Interviewer: The target is cell division protein BolA from Alteromonadaceae: MNLDEIKSLLAEAIEHEELTVEHEDNYYLAITIVSPLFEGLRSVKRQQMVYQPLNAMIADGTIHAVKIKAFTAEEWRMHKKLNF

The starting antibody Fv, with heavy chain (HC) and light chain (LC) each numbered sequentially, is: VH: QVQLQQSDAELVKPGASVKISCKASGYTFTNWLLHWAKQKPEQGLEWIGYIITRNGNAKYNEKFKGKATLTADKSSSTAYMQLNSLTSEDSAVYFCKRGRTRHWGQGTTLTVSS VL: DIQMTQSPASLSVSVGETVTITCRASENIDNNLAWYQQKQGKSPQLLVYAASKLADGVPSRFSGSGSGTQYSLKINSLQSEDFGSYYCQHYLDYPFTFGGGTRLEIK

Predicted structure:
């Protein structure tokens, strides 16, 4: 699994102010994305937006599991304050 | 092939309104903001605002609040900018743009003539 | 609002010369800066984003640099197709203001 290719795929599919793609362990892809597109969206809808560009890779087994943290810019500022 | 096709040039009288369209293709319309910019020949570019295409909320440069209204139609993948109470200062080329940096429309020339 | 001060406003140069265009932001924009090229009668085209990253298909003679409030676009060994106008723009937060532009003309 090539993280740079996945990051590029997401970066070309969804507007974002921040995007990180990492292995959390051997099985999980951890995605953090900050975007104005998430304003007014509940978590499940945000997750669907991020999953959609990855559907082919999920379907063929290239990606096994994904953890997504999807923030608006305001939520991201609050998240950073609470974590330091 | 991301493409943004803007409506044709407009010649209008002062005090009128105009609605410029920007039809998107080659990508998922609701996954990107649509930005608008103004360019006068002797002036540089000015950022007008953007619309969040999924929910219809817009953010504006304070200079253009009241002048410009941004809307989007998800079913046709088309963004619109309405300009009200036109004066000669509104004569310019107007661009739509996908996202913060990439892909621009071809521009729509607006001429406001008395 | 963050103001972008771009210089010079115009340049007359010959093919083969090296050119540097600068933009100063009125406050730290944390590398949230793009450079655009615009040919007469055409839309702007992205050259550089994130201050220093070349957009796909942009020749390596173009390079962006800088940080904080000071940024530059450099064109090495200028080609005839490089003449036109250049703009910087920050995209830290709205309003996403542009620099005043630089006209690059053949000498």
């Amino acid at each position: 699994m090539n993280l740079d290719e996945i990051k590029s795929l997401l970066a070309e599919a969804i507007e974002h102010e921040e995007l990180t793609v990492e292995h959390e362990d051997n099985y999980y892809l951890a995605i953090t994305i900050v975007s104005p597109l998430f304003e007014g969206l509940r978590s499940v809808k945000r997750q669907q937006m991020v999953y959609q560009p990855l559907n082919a890779m999920i379907a063929d087994g290239t990606i096994h599991a994904v953890k997504i943290k999807a923030f608006t810019a305001e939520e991201w500022r609050m998240h950073k304050k609470l974590n330091f | 092939q991301v493409q943004l096709q803007q409506s044709d040039a407009e010649l209008v009288k002062p005090g009128a309104s105009v609605k410029i369209s920007c039809k998107a293709s080659g990508y998922t319309f609701t996954n990107w903001l649509l930005h608008w910019a103004k360019q006068k020949p002797e002036q540089g570019l000015e950022w007008i605002g953007y619309i969040i295409t999924r929910n219809g909320n817009a953010k504006y440069n304070e200079k253009f609040k009241g002048k410009a209204t941004l809307t989007a139609d998800k079913s046709s993948s088309t963004a619109y900018m309405q300009l009200n109470s036109l004066t000669s200062e509104d004569s310019a080329v107007y661009f739509c743009k996908r996202g913060r940096t990439r892909h621009w429309g071809q521009g729509t020339t607006l001429t406001v003539s008395s | 609002d963050i103001q972008m001060t771009q210089s010079p406003a115009s340049l007359s140069v010959s093919v083969g010369e090296t050119v540097t265009i600068t933009c100063r932001a009125s406050e730290n924009i944390d590398n949230n800066l793009a450079w655009y090229q615009q040919k007469q009668g055409k839309s702007p085209q992205l050259l550089v984003y994130a201050a220093s990253k070349l957009a796909d298909g942009v020749p390596s003679r173009f390079s962006g640099s800088g940080s904080g409030t000071q940024y530059s676009l450099k064109i090495n060994s200028l080609q005839s197709e490089d003449f036109g106008s250049y703009y910087c723009q920050h995209y830290l937060d709205y309003p996403f203001t542009f620099g005043g532009g630089t006209r690059l003309e053949i000498k």

Designer: All structures and outcomes here are computed predictions, with no binding measurements behind them.

Interviewer: Round one makes HC T30->S, I52->E and N55->K. What happens?

Designer: It comes out far behind the start in the prediction. HC I52 originally rests against target P36 and L37, while HC T30 and N55 only graze the target. The mutant has no reliable placement. A charge against that nonpolar patch may be costly, but the three mutations can't be separated.

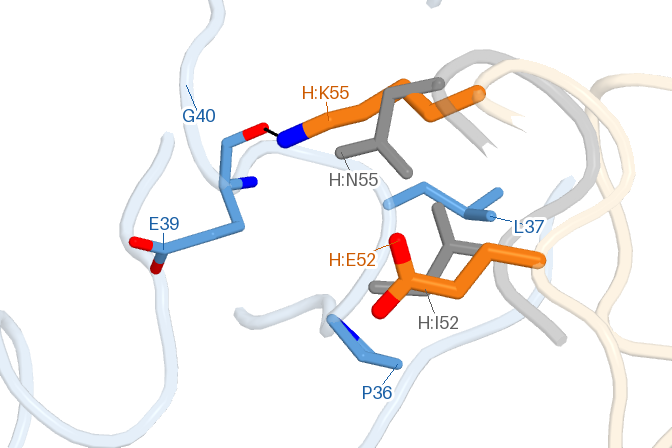
HC I52->E and N55->K near target P36, L37 and E39, with old side chains gray, new ones orange and target residues blue. The close-ups each come from a single predicted structure, whose polar contacts are dashed; the text counts only contacts that most of the models share.

Interviewer: What about HC G99->R with LC D56->K?

Designer: The prediction is essentially level, so the incumbent stays. In HC CDR3, the arginine forms a salt bridge with target E15, which glycine hardly reaches. However, neighboring HC R100 loses target H16 and E17, perhaps offsetting that. LC 56 makes no stable contact either way.

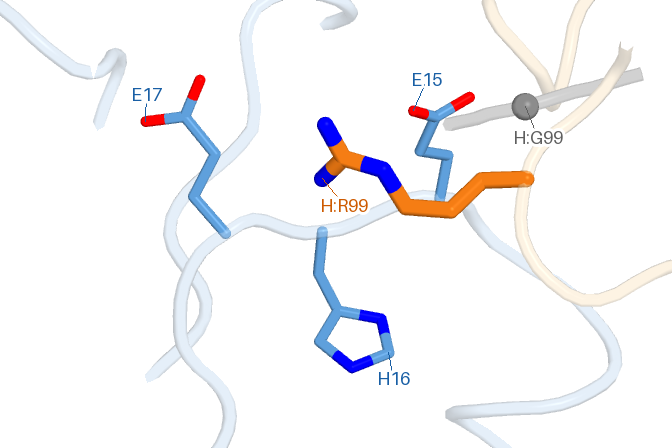
HC G99->R with target E15, H16 and E17.

Interviewer: And HC G99->R with LC N32->K?

Designer: This pair is predicted to stabilize the complex and becomes the incumbent. HC R99 lies against target E15 and hydrogen-bonds to the H16 backbone, while HC R100 again lets go. LC 32, previously unengaged, gains a salt bridge with target E18 and a hydrogen bond to the E17 backbone. Positive charge seems to suit this acidic stretch, though the lysine isn't tested alone.

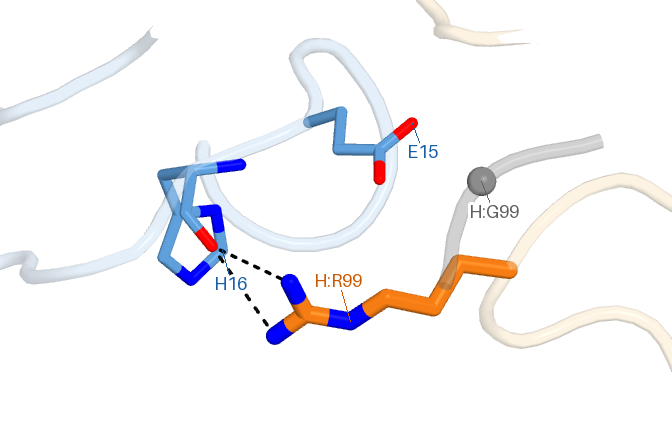
HC G99->R beside target E15 and H16.

Interviewer: Next is HC I52->V by itself.

Designer: It comes out behind in the prediction. Isoleucine, in HC CDR2, covers target P36 and L37. Valine is one carbon smaller and keeps only L37, so the lost nonpolar contact probably explains the drop.

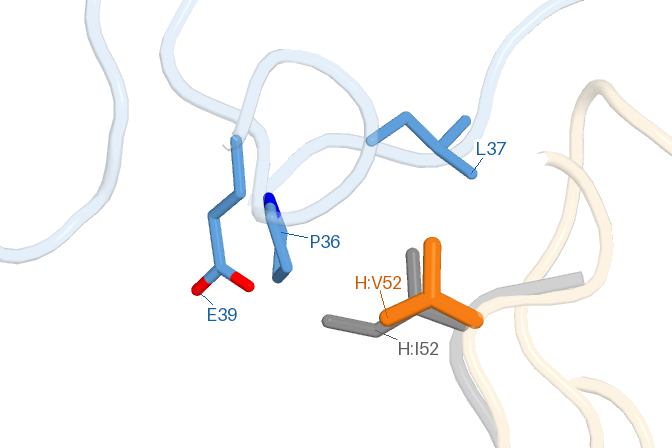
HC I52->V near target P36 and L37.

Interviewer: What if HC I52->V comes with HC N31->F and R54->L?

Designer: The trio comes out ahead in the prediction, and all three are carried forward. In HC CDR1, F31 gives up asparagine's hydrogen bond to the target A13 backbone, but keeps I14 and the backbone bond with E15, and reaches helical M49 and Q52. HC L54 contacts target M49, where arginine touched both L41 and M49. Since valine alone hurts, the gain presumably comes from one or both of these hydrophobic replacements.

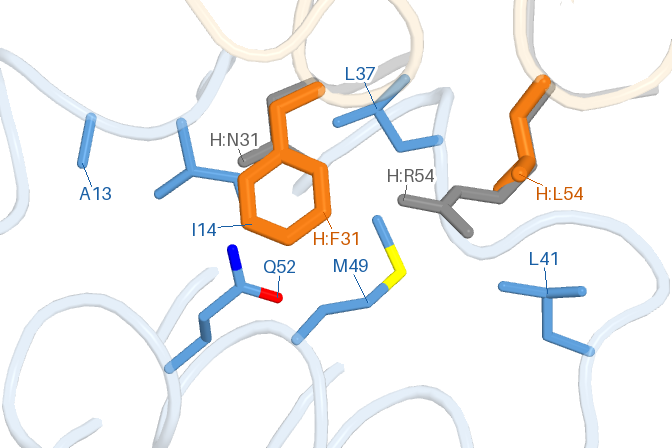
HC N31->F and R54->L with target I14, L41, M49 and Q52.

Interviewer: How does HC R102->K fare?

Designer: It leaves the predicted stability about unchanged and isn't kept. HC R102 pairs with target E12 in the starting design, but in the incumbent it has no lasting contact, and neither does lysine. HC R100 gains a salt bridge to E12 without evident benefit.

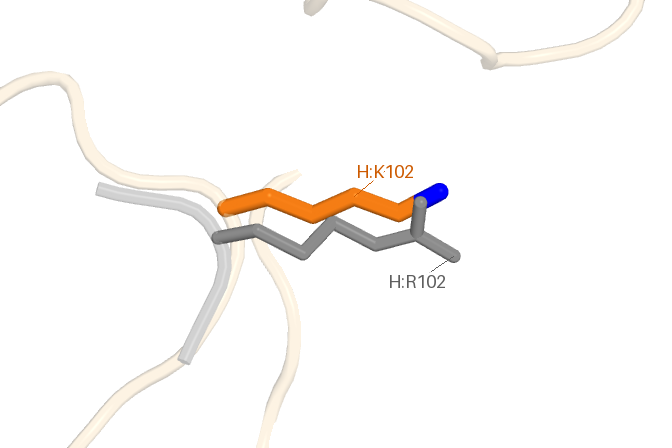
HC R102->K, with no target residue close enough to draw.

Interviewer: And HC L54->S?

Designer: That is predicted to destabilize the complex. Serine trades leucine's packing against target M49 for a hydrogen bond to the L37 backbone. Other hydrogen bonds come and go, but the likely lesson is that a small polar group can't replace nonpolar coverage here.

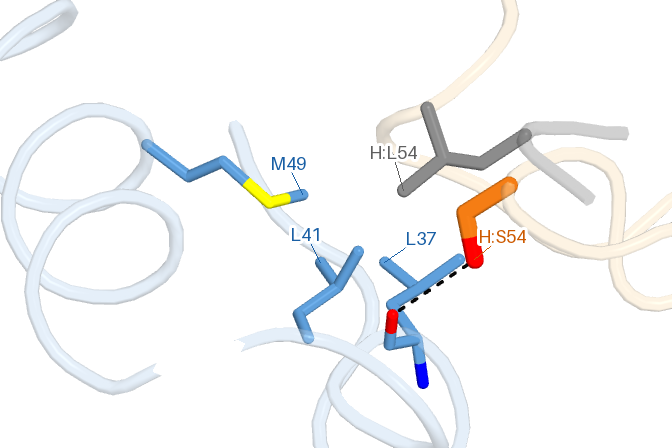
HC L54->S near target L37, L41 and M49.

Interviewer: What does HC F31->S do?

Designer: The design falls far behind in the prediction. Serine preserves the backbone bond with target E15 but loses all the ring's packing on I14, M49 and Q52. As the only mutation, it shows how much the incumbent depends on this side chain.

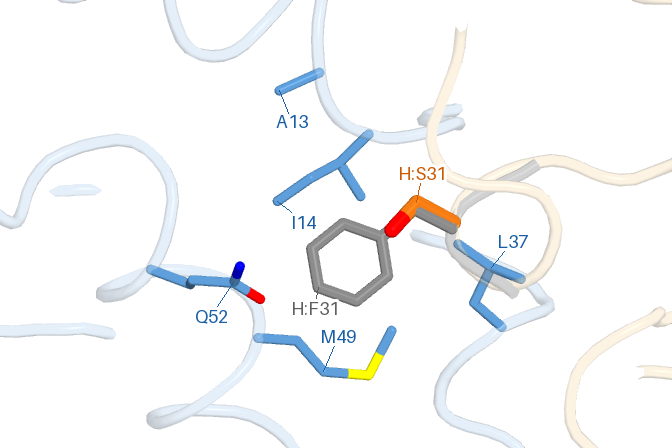
HC F31->S with target I14, M49 and Q52.

Interviewer: Then come HC F31->T, Y50->Q and L54->R.

Designer: Together they are predicted to destabilize the complex severely, leaving no dependable pose. HC F31 and L54 both cover target M49 in the incumbent, while HC Y50 only brushes target P36. Losing the ring at 31 is a plausible cause, though not an isolated one.

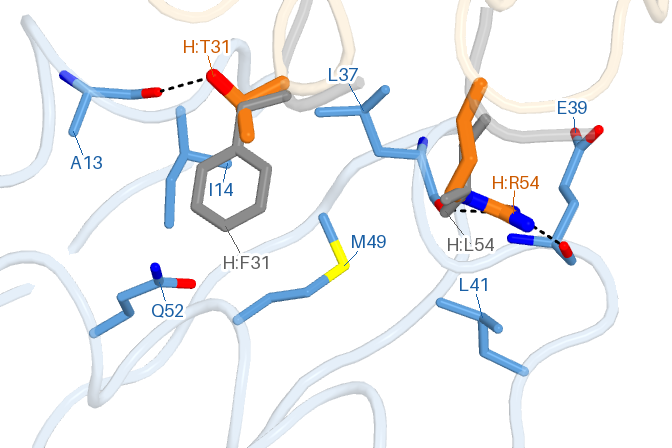
HC F31->T and L54->R near target I14, L41, M49 and Q52.

Interviewer: What about HC L33->R?

Designer: Arginine comes out ahead in the prediction, giving a new incumbent. It keeps leucine's backbone hydrogen bond to target E15 and its packing on E15 and P36, and adds salt bridges with E15 and E17. HC R99 also picks up E17. The long aliphatic stem apparently does leucine's job while the charged tip meets the glutamates.

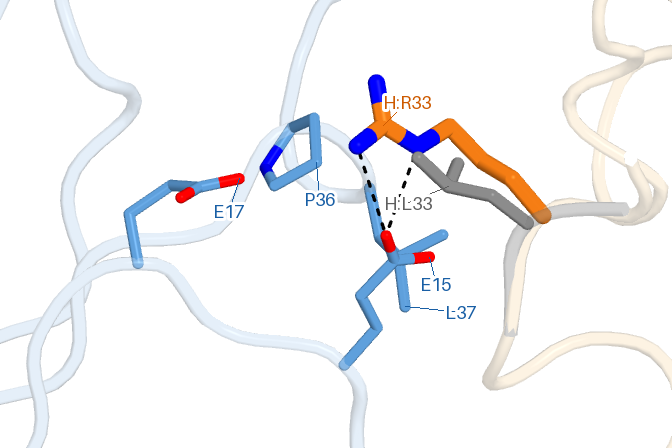
HC L33->R with target E15, E17 and P36.

Interviewer: Now HC L54->Y and R100->K, with LC K32->R?

Designer: The combination is predicted to destabilize the complex. In this incumbent HC L54 covers target L41 and M49, whereas tyrosine leaves M49 for K45. HC 100 swaps packing on target A11 for a hydrogen bond to its backbone, and LC 32 keeps target E18. Both salt bridges to target E17 disappear. Any of these shifts could contribute.

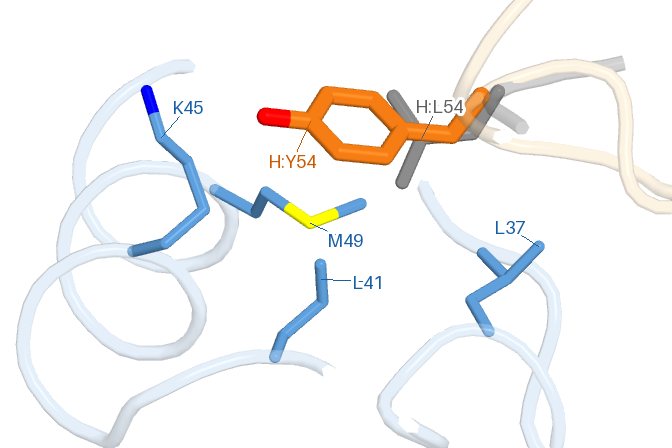
HC L54->Y near target L41, K45 and M49.

Interviewer: And HC L54->M with R100->V?

Designer: That pair comes out behind in the prediction. Methionine retains target L41 and M49 and adds K45, so its contacts don't explain the decline. Valine loses arginine's contact with target A11, and HC R33 loses its bridge to target E17, which may matter more.

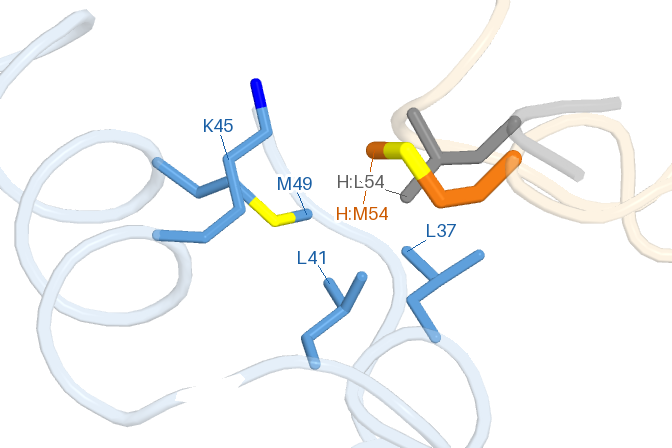
HC L54->M beside target L41, K45 and M49.

Interviewer: What happens with HC F31->S, HC R99->G and LC K32->N?

Designer: The prediction puts it far behind. HC 31 keeps only its backbone bond, and the two reversions remove their salt bridges with target E15, E17 and E18. Both nonpolar packing and charge pairing shrink, although serine alone already caused a large drop.

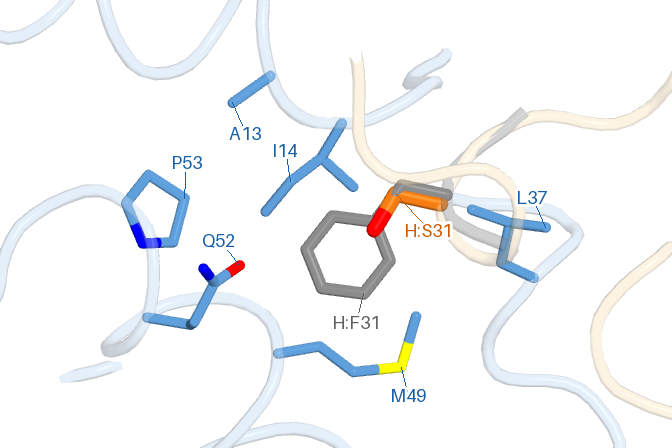
HC F31->S near target A13, I14, M49 and Q52.

Interviewer: And HC F31->S with V52->E?

Designer: A large destabilization is predicted. Serine again gives up the ring's contacts, and HC L54 loses target M49 too. Glutamate makes no consistent contact where valine skims target L37. Both designs with HC E52 fare badly, but each carries other mutations, so its own cost is uncertain.

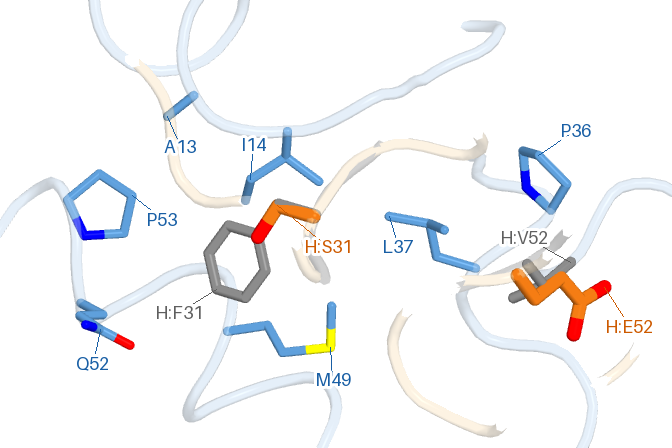
HC F31->S and V52->E with target I14, P36, L37 and M49.

Interviewer: How about HC F31->L with L54->K?

Designer: It comes out behind in the prediction. Leucine still reaches target A13, I14 and M49, exchanging Q52 for P53. Lysine keeps target M49 but loses L41, and HC R33 loses target E17. The preserved nonpolar bulk at 31 may explain why the drop is milder than with serine.

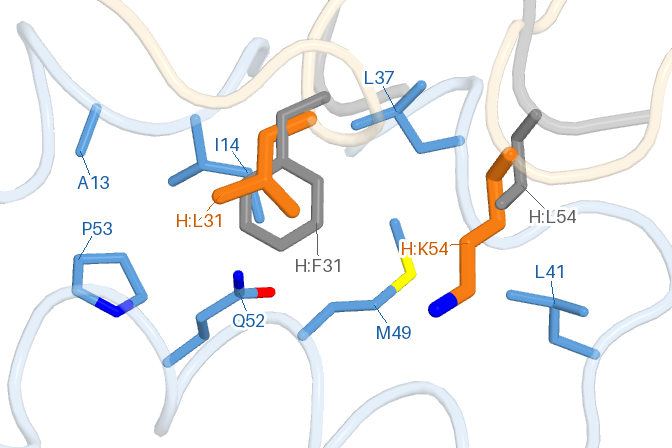
HC F31->L and L54->K near target I14, L41, M49 and P53.

Interviewer: What about HC T28->N, F31->Y and R99->Q?

Designer: These are predicted to destabilize the complex. HC 28 only grazes target Q52, before and after. Tyrosine keeps most of phenylalanine's packing and adds a hydrogen bond to the target M49 backbone. Neutral glutamine forfeits the salt bridges to target E15 and E17, and HC R33 also loses E17. I suspect the missing charge, but tyrosine isn't judged separately.

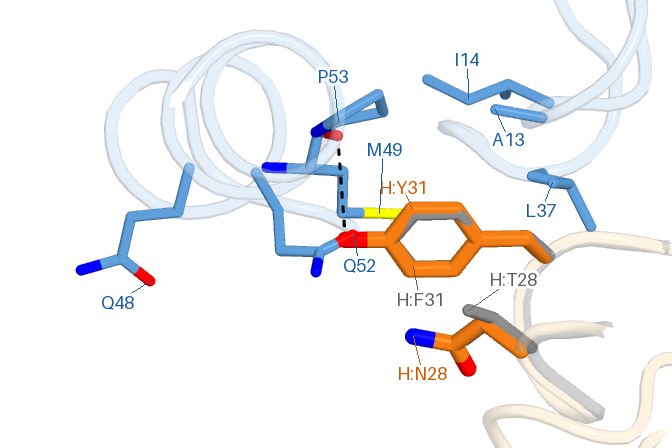
HC F31->Y and T28->N with target I14, M49, Q52 and P53.

Interviewer: Which design is best overall?

Designer: The round ten incumbent, which is far ahead of the start in the prediction and has a confidently modelled interface. It carries HC N31->F, L33->R, I52->V, R54->L and G99->R, plus LC N32->K.

Its sequence is: VH: QVQLQQSDAELVKPGASVKISCKASGYTFTFWRLHWAKQKPEQGLEWIGYIVTLNGNAKYNEKFKGKATLTADKSSSTAYMQLNSLTSEDSAVYFCKRRRTRHWGQGTTLTVSS VL: DIQMTQSPASLSVSVGETVTITCRASENIDNKLAWYQQKQGKSPQLLVYAASKLADGVPSRFSGSGSGTQYSLKINSLQSEDFGSYYCQHYLDYPFTFGGGTRLEIK

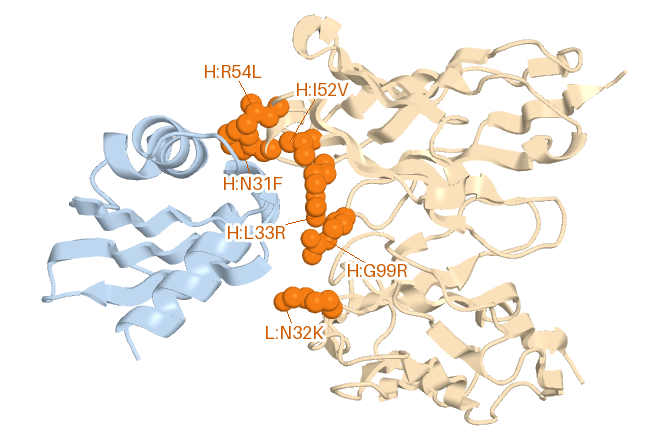
The final complex, with the target pale blue, the binder pale orange and side chains that differ from the start as orange spheres.

Interviewer: So what does this target want from a binder?

Designer: The predictions favor nonpolar packing alongside positive charge. HC 31 wants a large hydrophobic side chain, with phenylalanine the best supported, against target A13, I14, M49 and Q52. Leucine at HC 54 covers target L41 and M49. HC W32, never varied, lies along target E12 to E15, while HC 31 and 33 hydrogen-bond to E15 through their backbones.

For the acidic stretch, they favor arginines at HC 33 and 99 facing target E15 and E17, and lysine at LC 32 facing target E18. At HC 52, isoleucine beats valine in the only direct comparison, although valine is carried along.

Avoid small polar residues at HC 31 and 54, and be wary of an acid at HC 52 or of losing the charge at HC 99. Swapping arginine for lysine at HC 102, away from the target, brings no predicted gain.